# Mutating a minibinder against a halobacterial universal stress protein

A phenylalanine sits in a greasy loop of our target, a universal stress protein from Halobacteria. The site around it takes in the target's final strand and the neighboring helices, and our starting point is a 71-residue minibinder designed for that surface.

Target sequence: MDRALIIAEPTDRGRELVEIAGEMAAGSGAELVLLRVIDESEYGRDLQRKAQTSMGDVDSVDELTKRAREATAELGDEVLGEDVSYTVEVLFGDLPDDVLAKADELGCDHVFIAGEKRSPTGKVLFGDTTQSVLLNFDGPVTSLIG

Starting binder: MDIDDYFEEYEAEVTPPIPLSEGVDATIWKNKKGKFAAEVAHEDDDSNDIFFFSKNEELLEEFVDFVKKLL

Backbone model:
């Protein structure tokens, strides 16, 4: 593992994912990329809703990106040891295709993702992003069950 | 999709649980098409279950050994 992409959601599960990735990086000397994704489709629907109802303000893409970057950097600083190299990326786009494109762009050889769950029968169910990564990413994938 | 779909159901071999430490087991998935996974599960708490997916069996073994060192 030389460079890993971690889908760092602002949740307890996202923190746990970064913790696991950090422990693997400390053992291997890998670089981490903490990726925060802002859903472009959801943002577009908010703009349309505001135009239709003349209600509320929608934060600019620049403001959303700045806050996401700051929050993700804070998470990395709180969770990762000083001996773990990491960077922060914020992606304004759509899941899952833009995550795969980012991993290829940055030369990542491992993806960390959360969001799997168990069905009522106990089977592991993959979310849409995880499914796409498992089918289309050539390197290893580490995942947490929530 | 579920994990059985990923391994093409009828081709997967699944090991019995392999003890890593007290209350923590690994389960290994393999198929003939070179897909591998390790599921690390806690008997008392499912919230920390970890899956590692790889097309390289050696990486899977390294992951399991790594998890043992964390425990």
């Amino acid at each position: 593992m030389d460079r890993a992409l971690i889908i760092a959601e602002p949740t307890d599960r996202g923190r746990e994912l970064v913790e696991i990735a950090g422990e693997m990086a400390a053992g291997s000397g890998a670089e981490l990329v903490l990726l925060r994704v802002i859903d472009e489709s959801e943002y577009g629907r908010d703009l349309q809703r505001k135009a239709q109802t003349s209600m509320g303000d929608v934060d600019s893409v620049d403001e959303l990106t700045k806050r996401a970057r700051e929050a993700t950097a804070e998470l990395g600083d709180e969770v990762l040891g000083e001996d773990v190299s990491y960077t922060v990326e914020v992606l304004f786009g759509d899941l899952p295709d833009d995550v795969l494109a980012k991993a290829d762009e940055l030369g990542c050889d491992h993806v960390f993702i959360a969001g799997e769950k168990r069905s009522p029968t106990g089977k592991v169910l993959f979310g849409d992003t995880t499914q796409s990564v498992l089918l289309n990413f050539d390197g290893p994938v580490t995942s947490l069950i929530g | 999709m579920d994990i059985d779909d990923y391994f093409e159901e009828y081709e997967a071999e699944v090991t019995p649980p392999i003890p890593l430490s007290e209350g923590v087991d690994a389960t290994i998935w393999k198929n003939k098409k070179g897909k591998f996974a390790a599921e690390v599960a806690h008997e008392d708490d499912d919230s920390n279950d970890i899956f590692f997916f790889s097309k390289n069996e050696e990486l899977l073994e390294e992951f399991v050994d790594f998890v043992k060192k964390l425990l």

Every structure and every change in binding described here is a prediction, not a measurement.

That phenylalanine is the target's F126. The binder's first helix lies near it, its fourth strand pairs with target residues V141 to I145, and its second helix covers the target's E23 and M24. Each step mutates the current lead, the best binder so far, and is compared with it.

## Step 1: Y6L

Y6, in the binder's first helix, rests against the target's F126 and L134. After Y6L, the binder is predicted to bind more loosely, so the mutation is dropped. No reliable bound arrangement emerges, which leaves us without contacts to explain the loss.

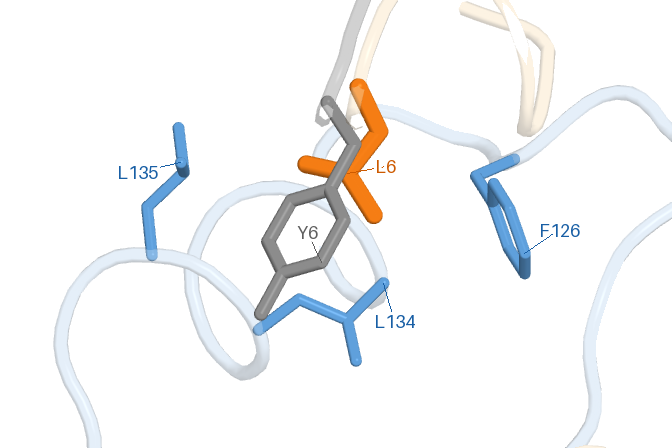
Y6L beside target F126, L134 and L135, with the old side chain in gray, the new one in orange and target residues in blue. Throughout, dashed lines are the polar contacts of just the one model drawn; the text counts only contacts that most of the models share.

## Step 2: I50L/F51W

On the binder's fourth strand, I50 touches the target's I20 and L144, while F51 touches V124 and I145 and pairs its backbone with S143. I50L/F51W seems to help predicted binding and becomes the current lead.

Both new residues keep the same partners, and the binder's M1 adds a backbone hydrogen bond to target Q131. Leucine's different branching or tryptophan's broader ring may fit these hydrophobic surfaces better, but we cannot separate the two.

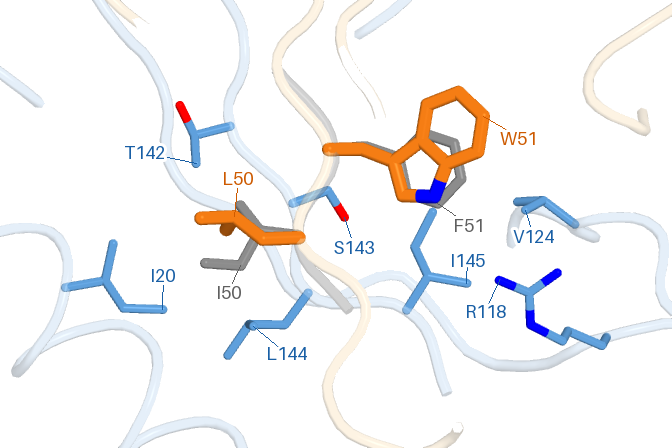
I50L/F51W among target I20, V124, S143, L144 and I145.

## Step 3: E57K/L70K

Both positions are in the binder's second helix, where E57 has no lasting target contact and L70 leans on the target's E23. The E57K/L70K form is predicted to perform on a par with the current lead and is not kept.

K70 forms a salt bridge with E23, while K57 stays out of contact. Losses elsewhere, including the bridge from binder D49 to target R118, may cancel the benefit.

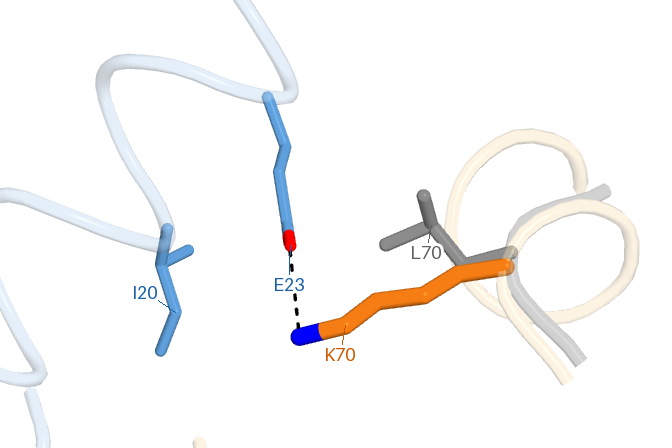
L70K near target I20 and E23.

## Step 4: Y6N

Binder Y6, still against target F126 and L134, now becomes a small polar residue. Following Y6N, the binder is expected to bind about as tightly as the current lead, which stays.

The pose shifts: N6 meets target L135, and the binder's F7 and Y10 reach Q131 and F126. This rearrangement may compensate for the missing ring, so tyrosine does not look indispensable.

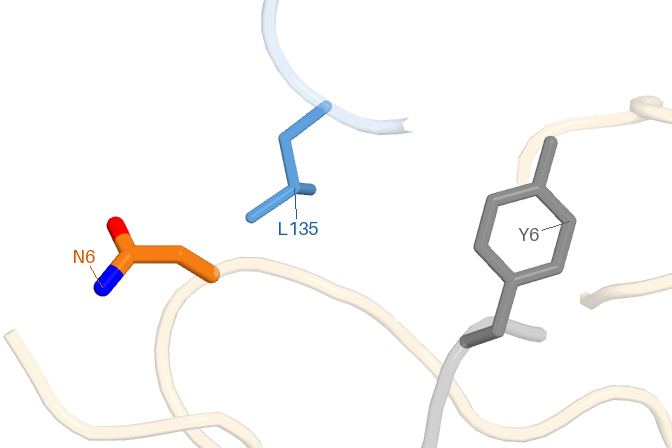
Y6N near target L135, with the old binder laid onto the new pose.

## Step 5: L70K/L71Y

The binder's L70 lies against target E23, and its last residue, L71, makes no regular contact. In silico, L70K/L71Y should raise affinity, and it becomes the current lead.

K70 again bridges to E23, while Y71 finds no steady partner. Elsewhere, binder F66 gains target I20 and binder D46 bridges to K117. Lysine suits an acidic neighbor, but it brought no net gain alongside E57K, so it cannot take sole credit.

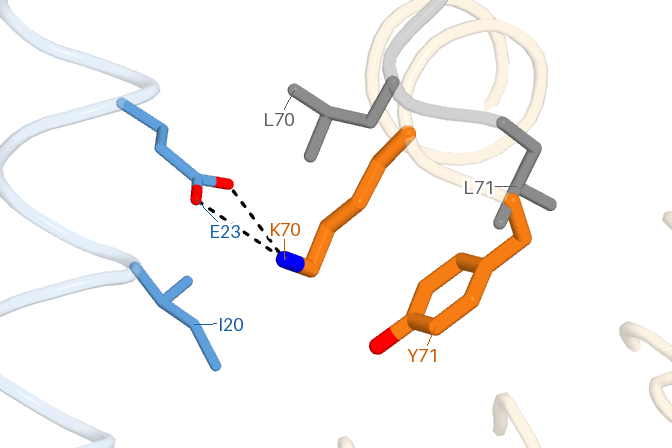
L70K/L71Y with target I20 and E23.

## Step 6: F53L/F66N

The binder's strand residue F53 touches target F126 and L134 and pairs its backbone with V141. On the second helix, F66 covers I20, E23 and M24. After F53L/F66N, predicted binding is far looser, and we keep the current lead.

L53 holds on to L134 and V141 but loses F126, and N66 has no stable contact at all. Removing two aromatic rings probably leaves hydrophobic surface uncovered, though either change could dominate.

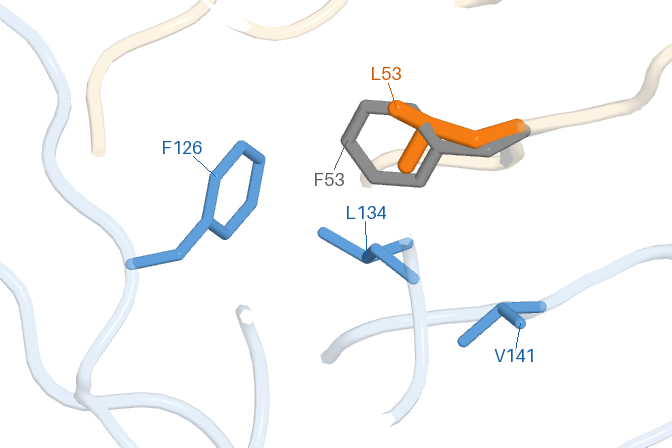
F53L beside target F126, L134 and V141.

## Step 7: F7L

F7, in the binder's first helix, has no consistent target contact. F7L seems not to matter for predicted binding and is left behind. Leucine also stays clear of the target, which probably explains the indifference.

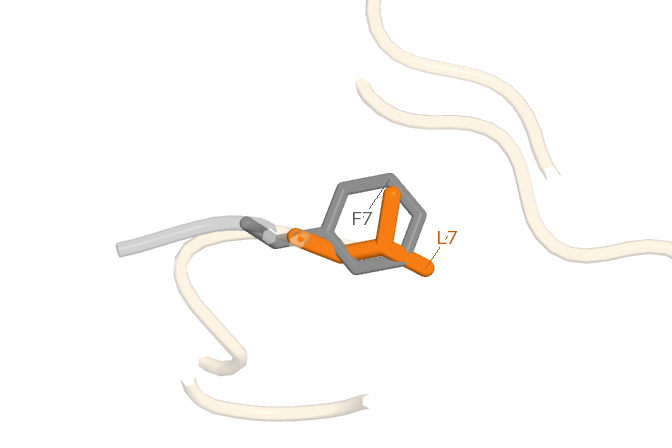
F7L, with no target residue close enough to draw.

## Step 8: F53W

Here binder F53, next to target F126 and L134, changes alone. The F53W form performs about as well as the current lead in the prediction and is not adopted.

Tryptophan keeps the old contacts, packs against V141 and hydrogen-bonds to S143. There appears to be room for a larger ring, but extra contacts need not mean extra predicted affinity.

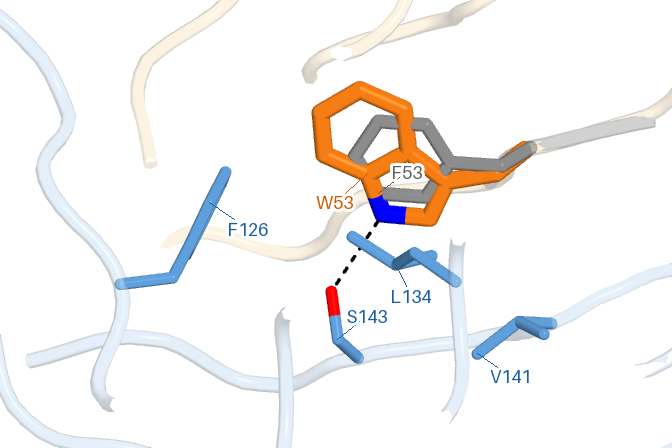
F53W with target F126, L134, V141 and S143.

## Step 9: D2L/W51Y

Near the binder's N-terminus, D2 forms a salt bridge with target K123, while W51 sits on I145 and pairs with S143. Following D2L/W51Y, modelled binding is essentially unchanged, so the current lead stands.

L2 trades the bridge for contact with target L125. Y51 keeps the strand pairing and touches V124, F126 and I145. Position 51 seems to accept different aromatics, although opposing effects could be hidden in the pair.

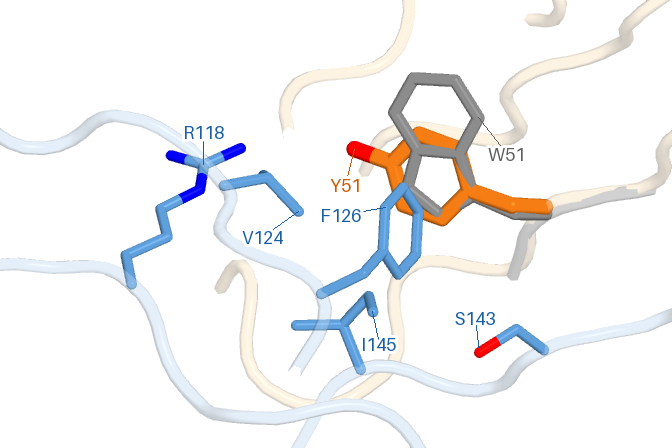
W51Y near target V124, F126, S143 and I145.

## Step 10: S47E

S47, in the loop before the binder's fourth strand, only grazes the target's R13, I145 and G146. S47E should raise computed affinity, and it becomes the current lead.

The glutamate's own contacts do not explain this, since it sits near target E16, a like charge. However, binder N48 now packs against R13 and L144, and L50 reaches T142. The benefit may come from reseating these neighbors.

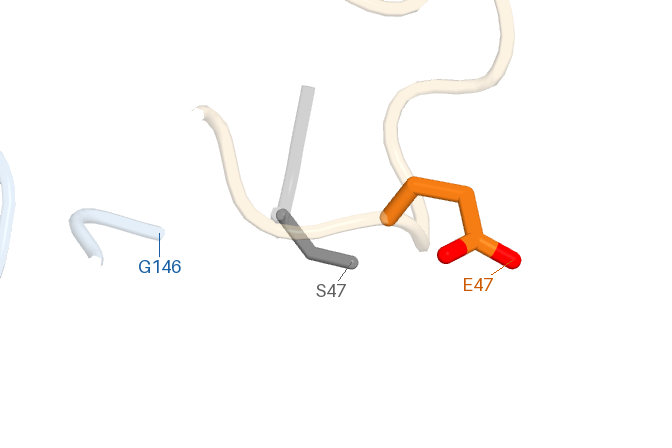
S47E near target G146.

## Step 11: F63H/F66Y

In the binder's second helix, F63 brushes target M24 and F66 covers I20, E23 and M24. After F63H/F66Y, the prediction is looser binding, and the pair is discarded.

H63 still only brushes M24, while Y66 loses I20 and E23. Binder N48 also gives up its hydrogen bond to target E16. More polar rings may suit this largely greasy patch less well.

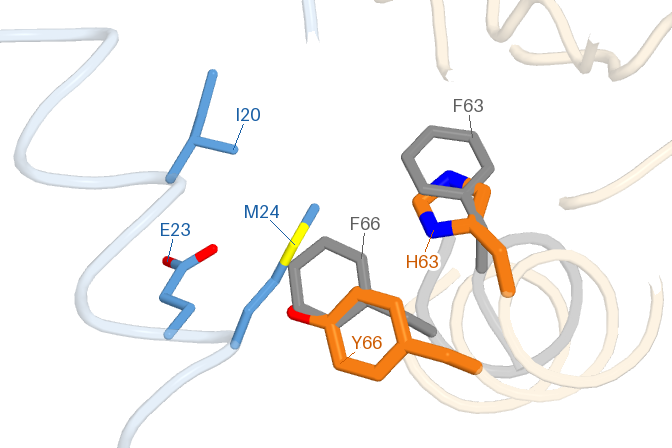
F63H/F66Y facing target I20, E23 and M24.

## Step 12: A26L

A26, on the binder's second strand, has no steady contact with the target. A26L seems to hurt predicted binding and is not kept.

L26 makes no lasting contact either, yet binder N48 loses its hydrogen bonds to target R13 and E16. The bulkier side chain may disturb the binder's own packing, but that is a guess.

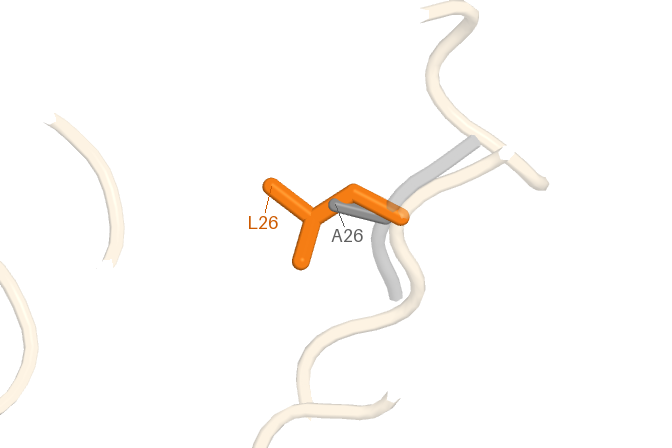
A26L, with no target residue within drawing range.

## Step 13: L50I/F66L

Binder L50 touches target I20, T142 and L144, and F66 shares I20 while covering E23 and M24. The L50I/F66L form is predicted to perform far worse than the current lead, which we retain.

I50 keeps only I20, and L66 only M24. Both residues are still hydrophobic, so shape and reach are the likely problem, with the blame undivided.

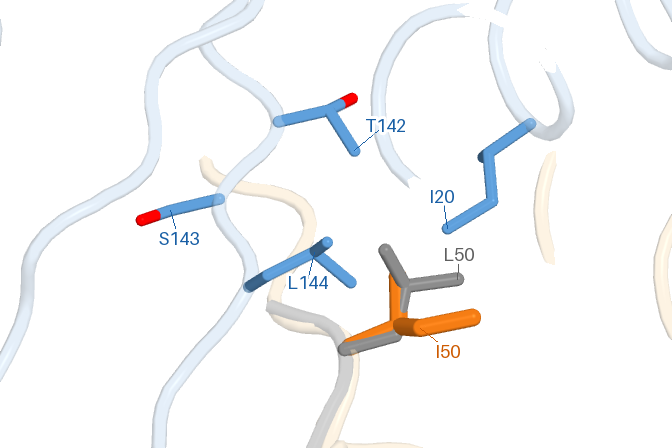
L50I beside target I20, T142, S143 and L144.

## Step 14: D2F/L50Q

Binder D2 now just skims the target loop from K123 to F126, while L50 sits against I20, T142 and L144. Following D2F/L50Q, the binder is expected to bind much less tightly, and both mutations are dropped.

F2 packs against target K123 and L125. Q50 keeps all of leucine's partners, but binder N48 loses its hydrogen bonds. Placing a polar amide against I20 and L144 is plausibly costly, though D2F may contribute.

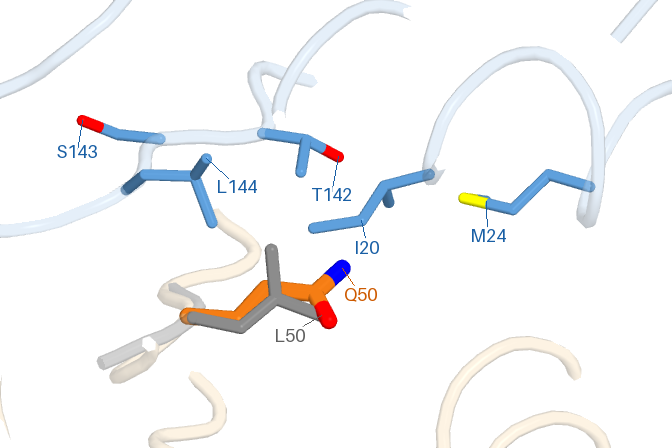
L50Q among target I20, M24, T142, S143 and L144.

## Step 15: F66L/K70W

Binder F66 spans target I20, E23 and M24, and K70 bridges to E23. In silico, F66L/K70W should lower affinity sharply, so the current lead stays.

L66 again reaches only M24. W70 lies on E23 and M24 but cannot form a salt bridge. A ring one helical turn along apparently does not make up for losing both the phenylalanine and the charge.

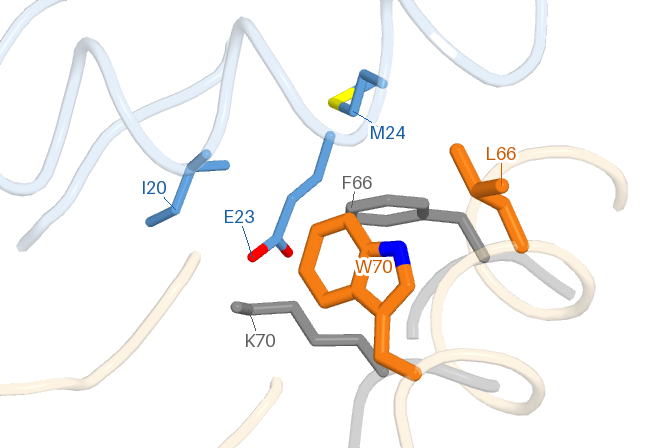
F66L/K70W opposite target I20, E23 and M24.

## Step 16: N48Q/K70R

The binder's loop residue N48 hydrogen-bonds to target R13 and E16 and packs against R13 and L144, while K70 pairs with E23. After N48Q/K70R, predicted binding is looser, and the pair is set aside.

R70 preserves the salt bridge, but Q48 loses the hydrogen bonds and makes only glancing contacts. That points toward position 48, where an extra methylene may misplace the amide, although neither mutation is tested alone.

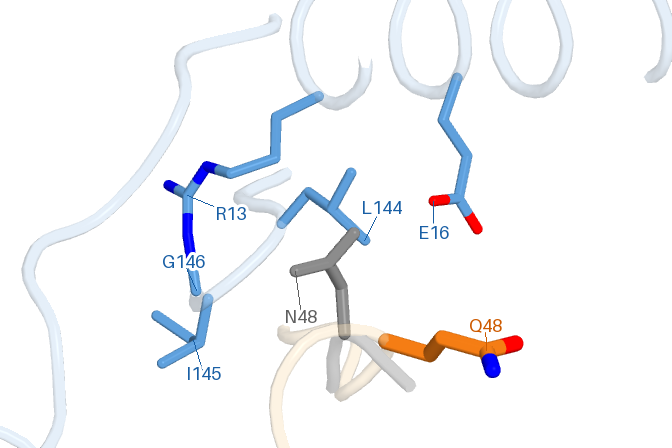
N48Q near target R13, E16, L144, I145 and G146.

## Step 17: F7L/P19L

Neither F7, in the binder's first helix, nor P19, on its first strand, is in regular contact with the target. F7L/P19L seems to make no difference to predicted binding and is not carried forward. Both leucines remain off the interface, consistent with step 7.

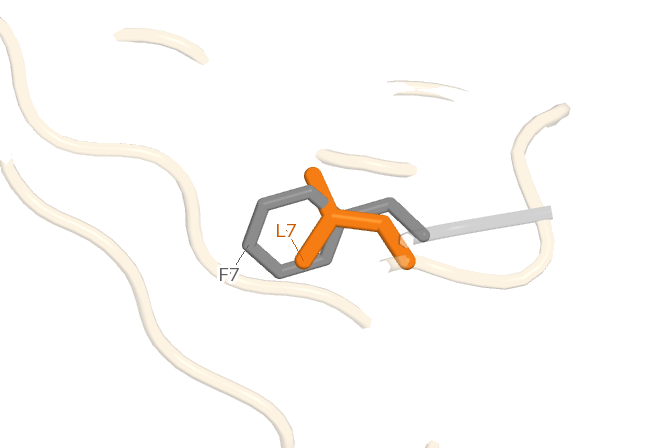
F7L, with no target residue near enough to show.

## Step 18: N48S/F63D

Binder N48 links target R13 and E16, and F63 lightly touches M24. The N48S/F63D form performs far worse than the current lead in the prediction and is rejected.

S48 keeps the hydrogen bond to E16 but loses R13 and L144. D63 brings a charge close to target M24, H110 and P140, and binder F52 loses H110. Serine may be too short, aspartate may be ill suited to these mostly nonpolar surroundings, or both.

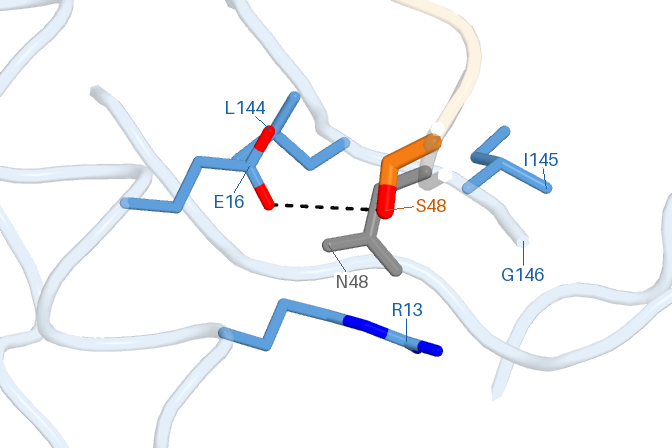
N48S with target R13, E16, L144, I145 and G146.

## Step 19: D49T/F53Y

On the binder's fourth strand, D49 bridges to target K117 and pairs its backbone with I145, while F53 touches F126 and L134. Following D49T/F53Y, binding is predicted to be much weaker, so the current lead remains.

T49 keeps the backbone pairing but exchanges the salt bridge for a hydrogen bond to target R118, and binder N48 loses R13. Y53 keeps the old contacts and adds packing on V141. Since tryptophan was tolerated here, ring size is an unlikely culprit, leaving the lost charge or the new hydroxyl as suspects.

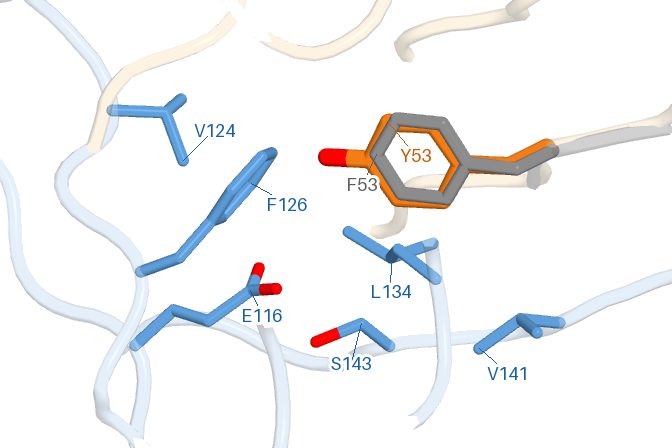
F53Y among target E116, V124, F126, L134, V141 and S143.

## The final design

The best binder overall is the lead from step 10, carrying S47E/I50L/F51W/L70K/L71Y. It is predicted to bind far better than the starting design, with a confidently modelled interface.

Final binder: MDIDDYFEEYEAEVTPPIPLSEGVDATIWKNKKGKFAAEVAHEDDDENDLWFFSKNEELLEEFVDFVKKKY

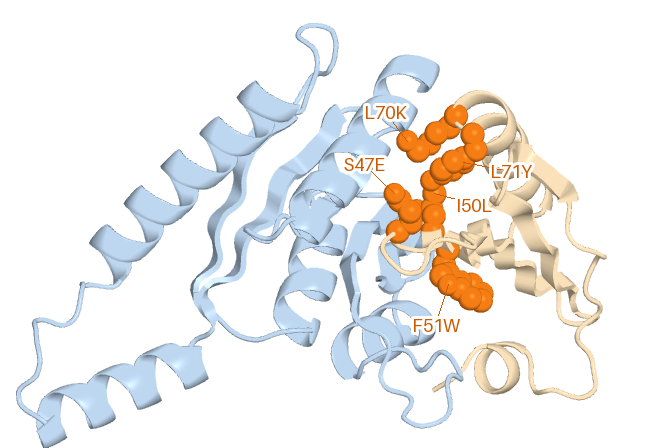
The final complex, with the target in pale blue, the binder in pale orange and side chains that differ from the start as orange spheres.

## What this target wants

The predictions favor a binder strand whose backbone, at positions 49, 51 and 53, pairs with the target's I145, S143 and V141. Along it they favor leucine at 50 against target I20, T142 and L144, an aromatic at 51, and phenylalanine or tryptophan at 53 against F126 and L134. The binder's M1 also holds the target's F126 loop, while F52 and L59 cover P140, though none of these was varied.

On the second helix, they favor phenylalanine at 66 over target I20 and M24, with lysine at 70 facing E23. At the start of the strand, they favor asparagine at 48 for target R13 and E16, aspartate at 49 for K117, and glutamate at 47, whose benefit looks indirect.

Predicted binding suffers in designs that replace F66 or N48, remove the charge at 49, or put polar residues at 50 or 63. Those changes all came in pairs, so each warning is an inference. Two single mutations, Y6L and A26L, are also best avoided, the second a reminder that a residue can matter without touching the target.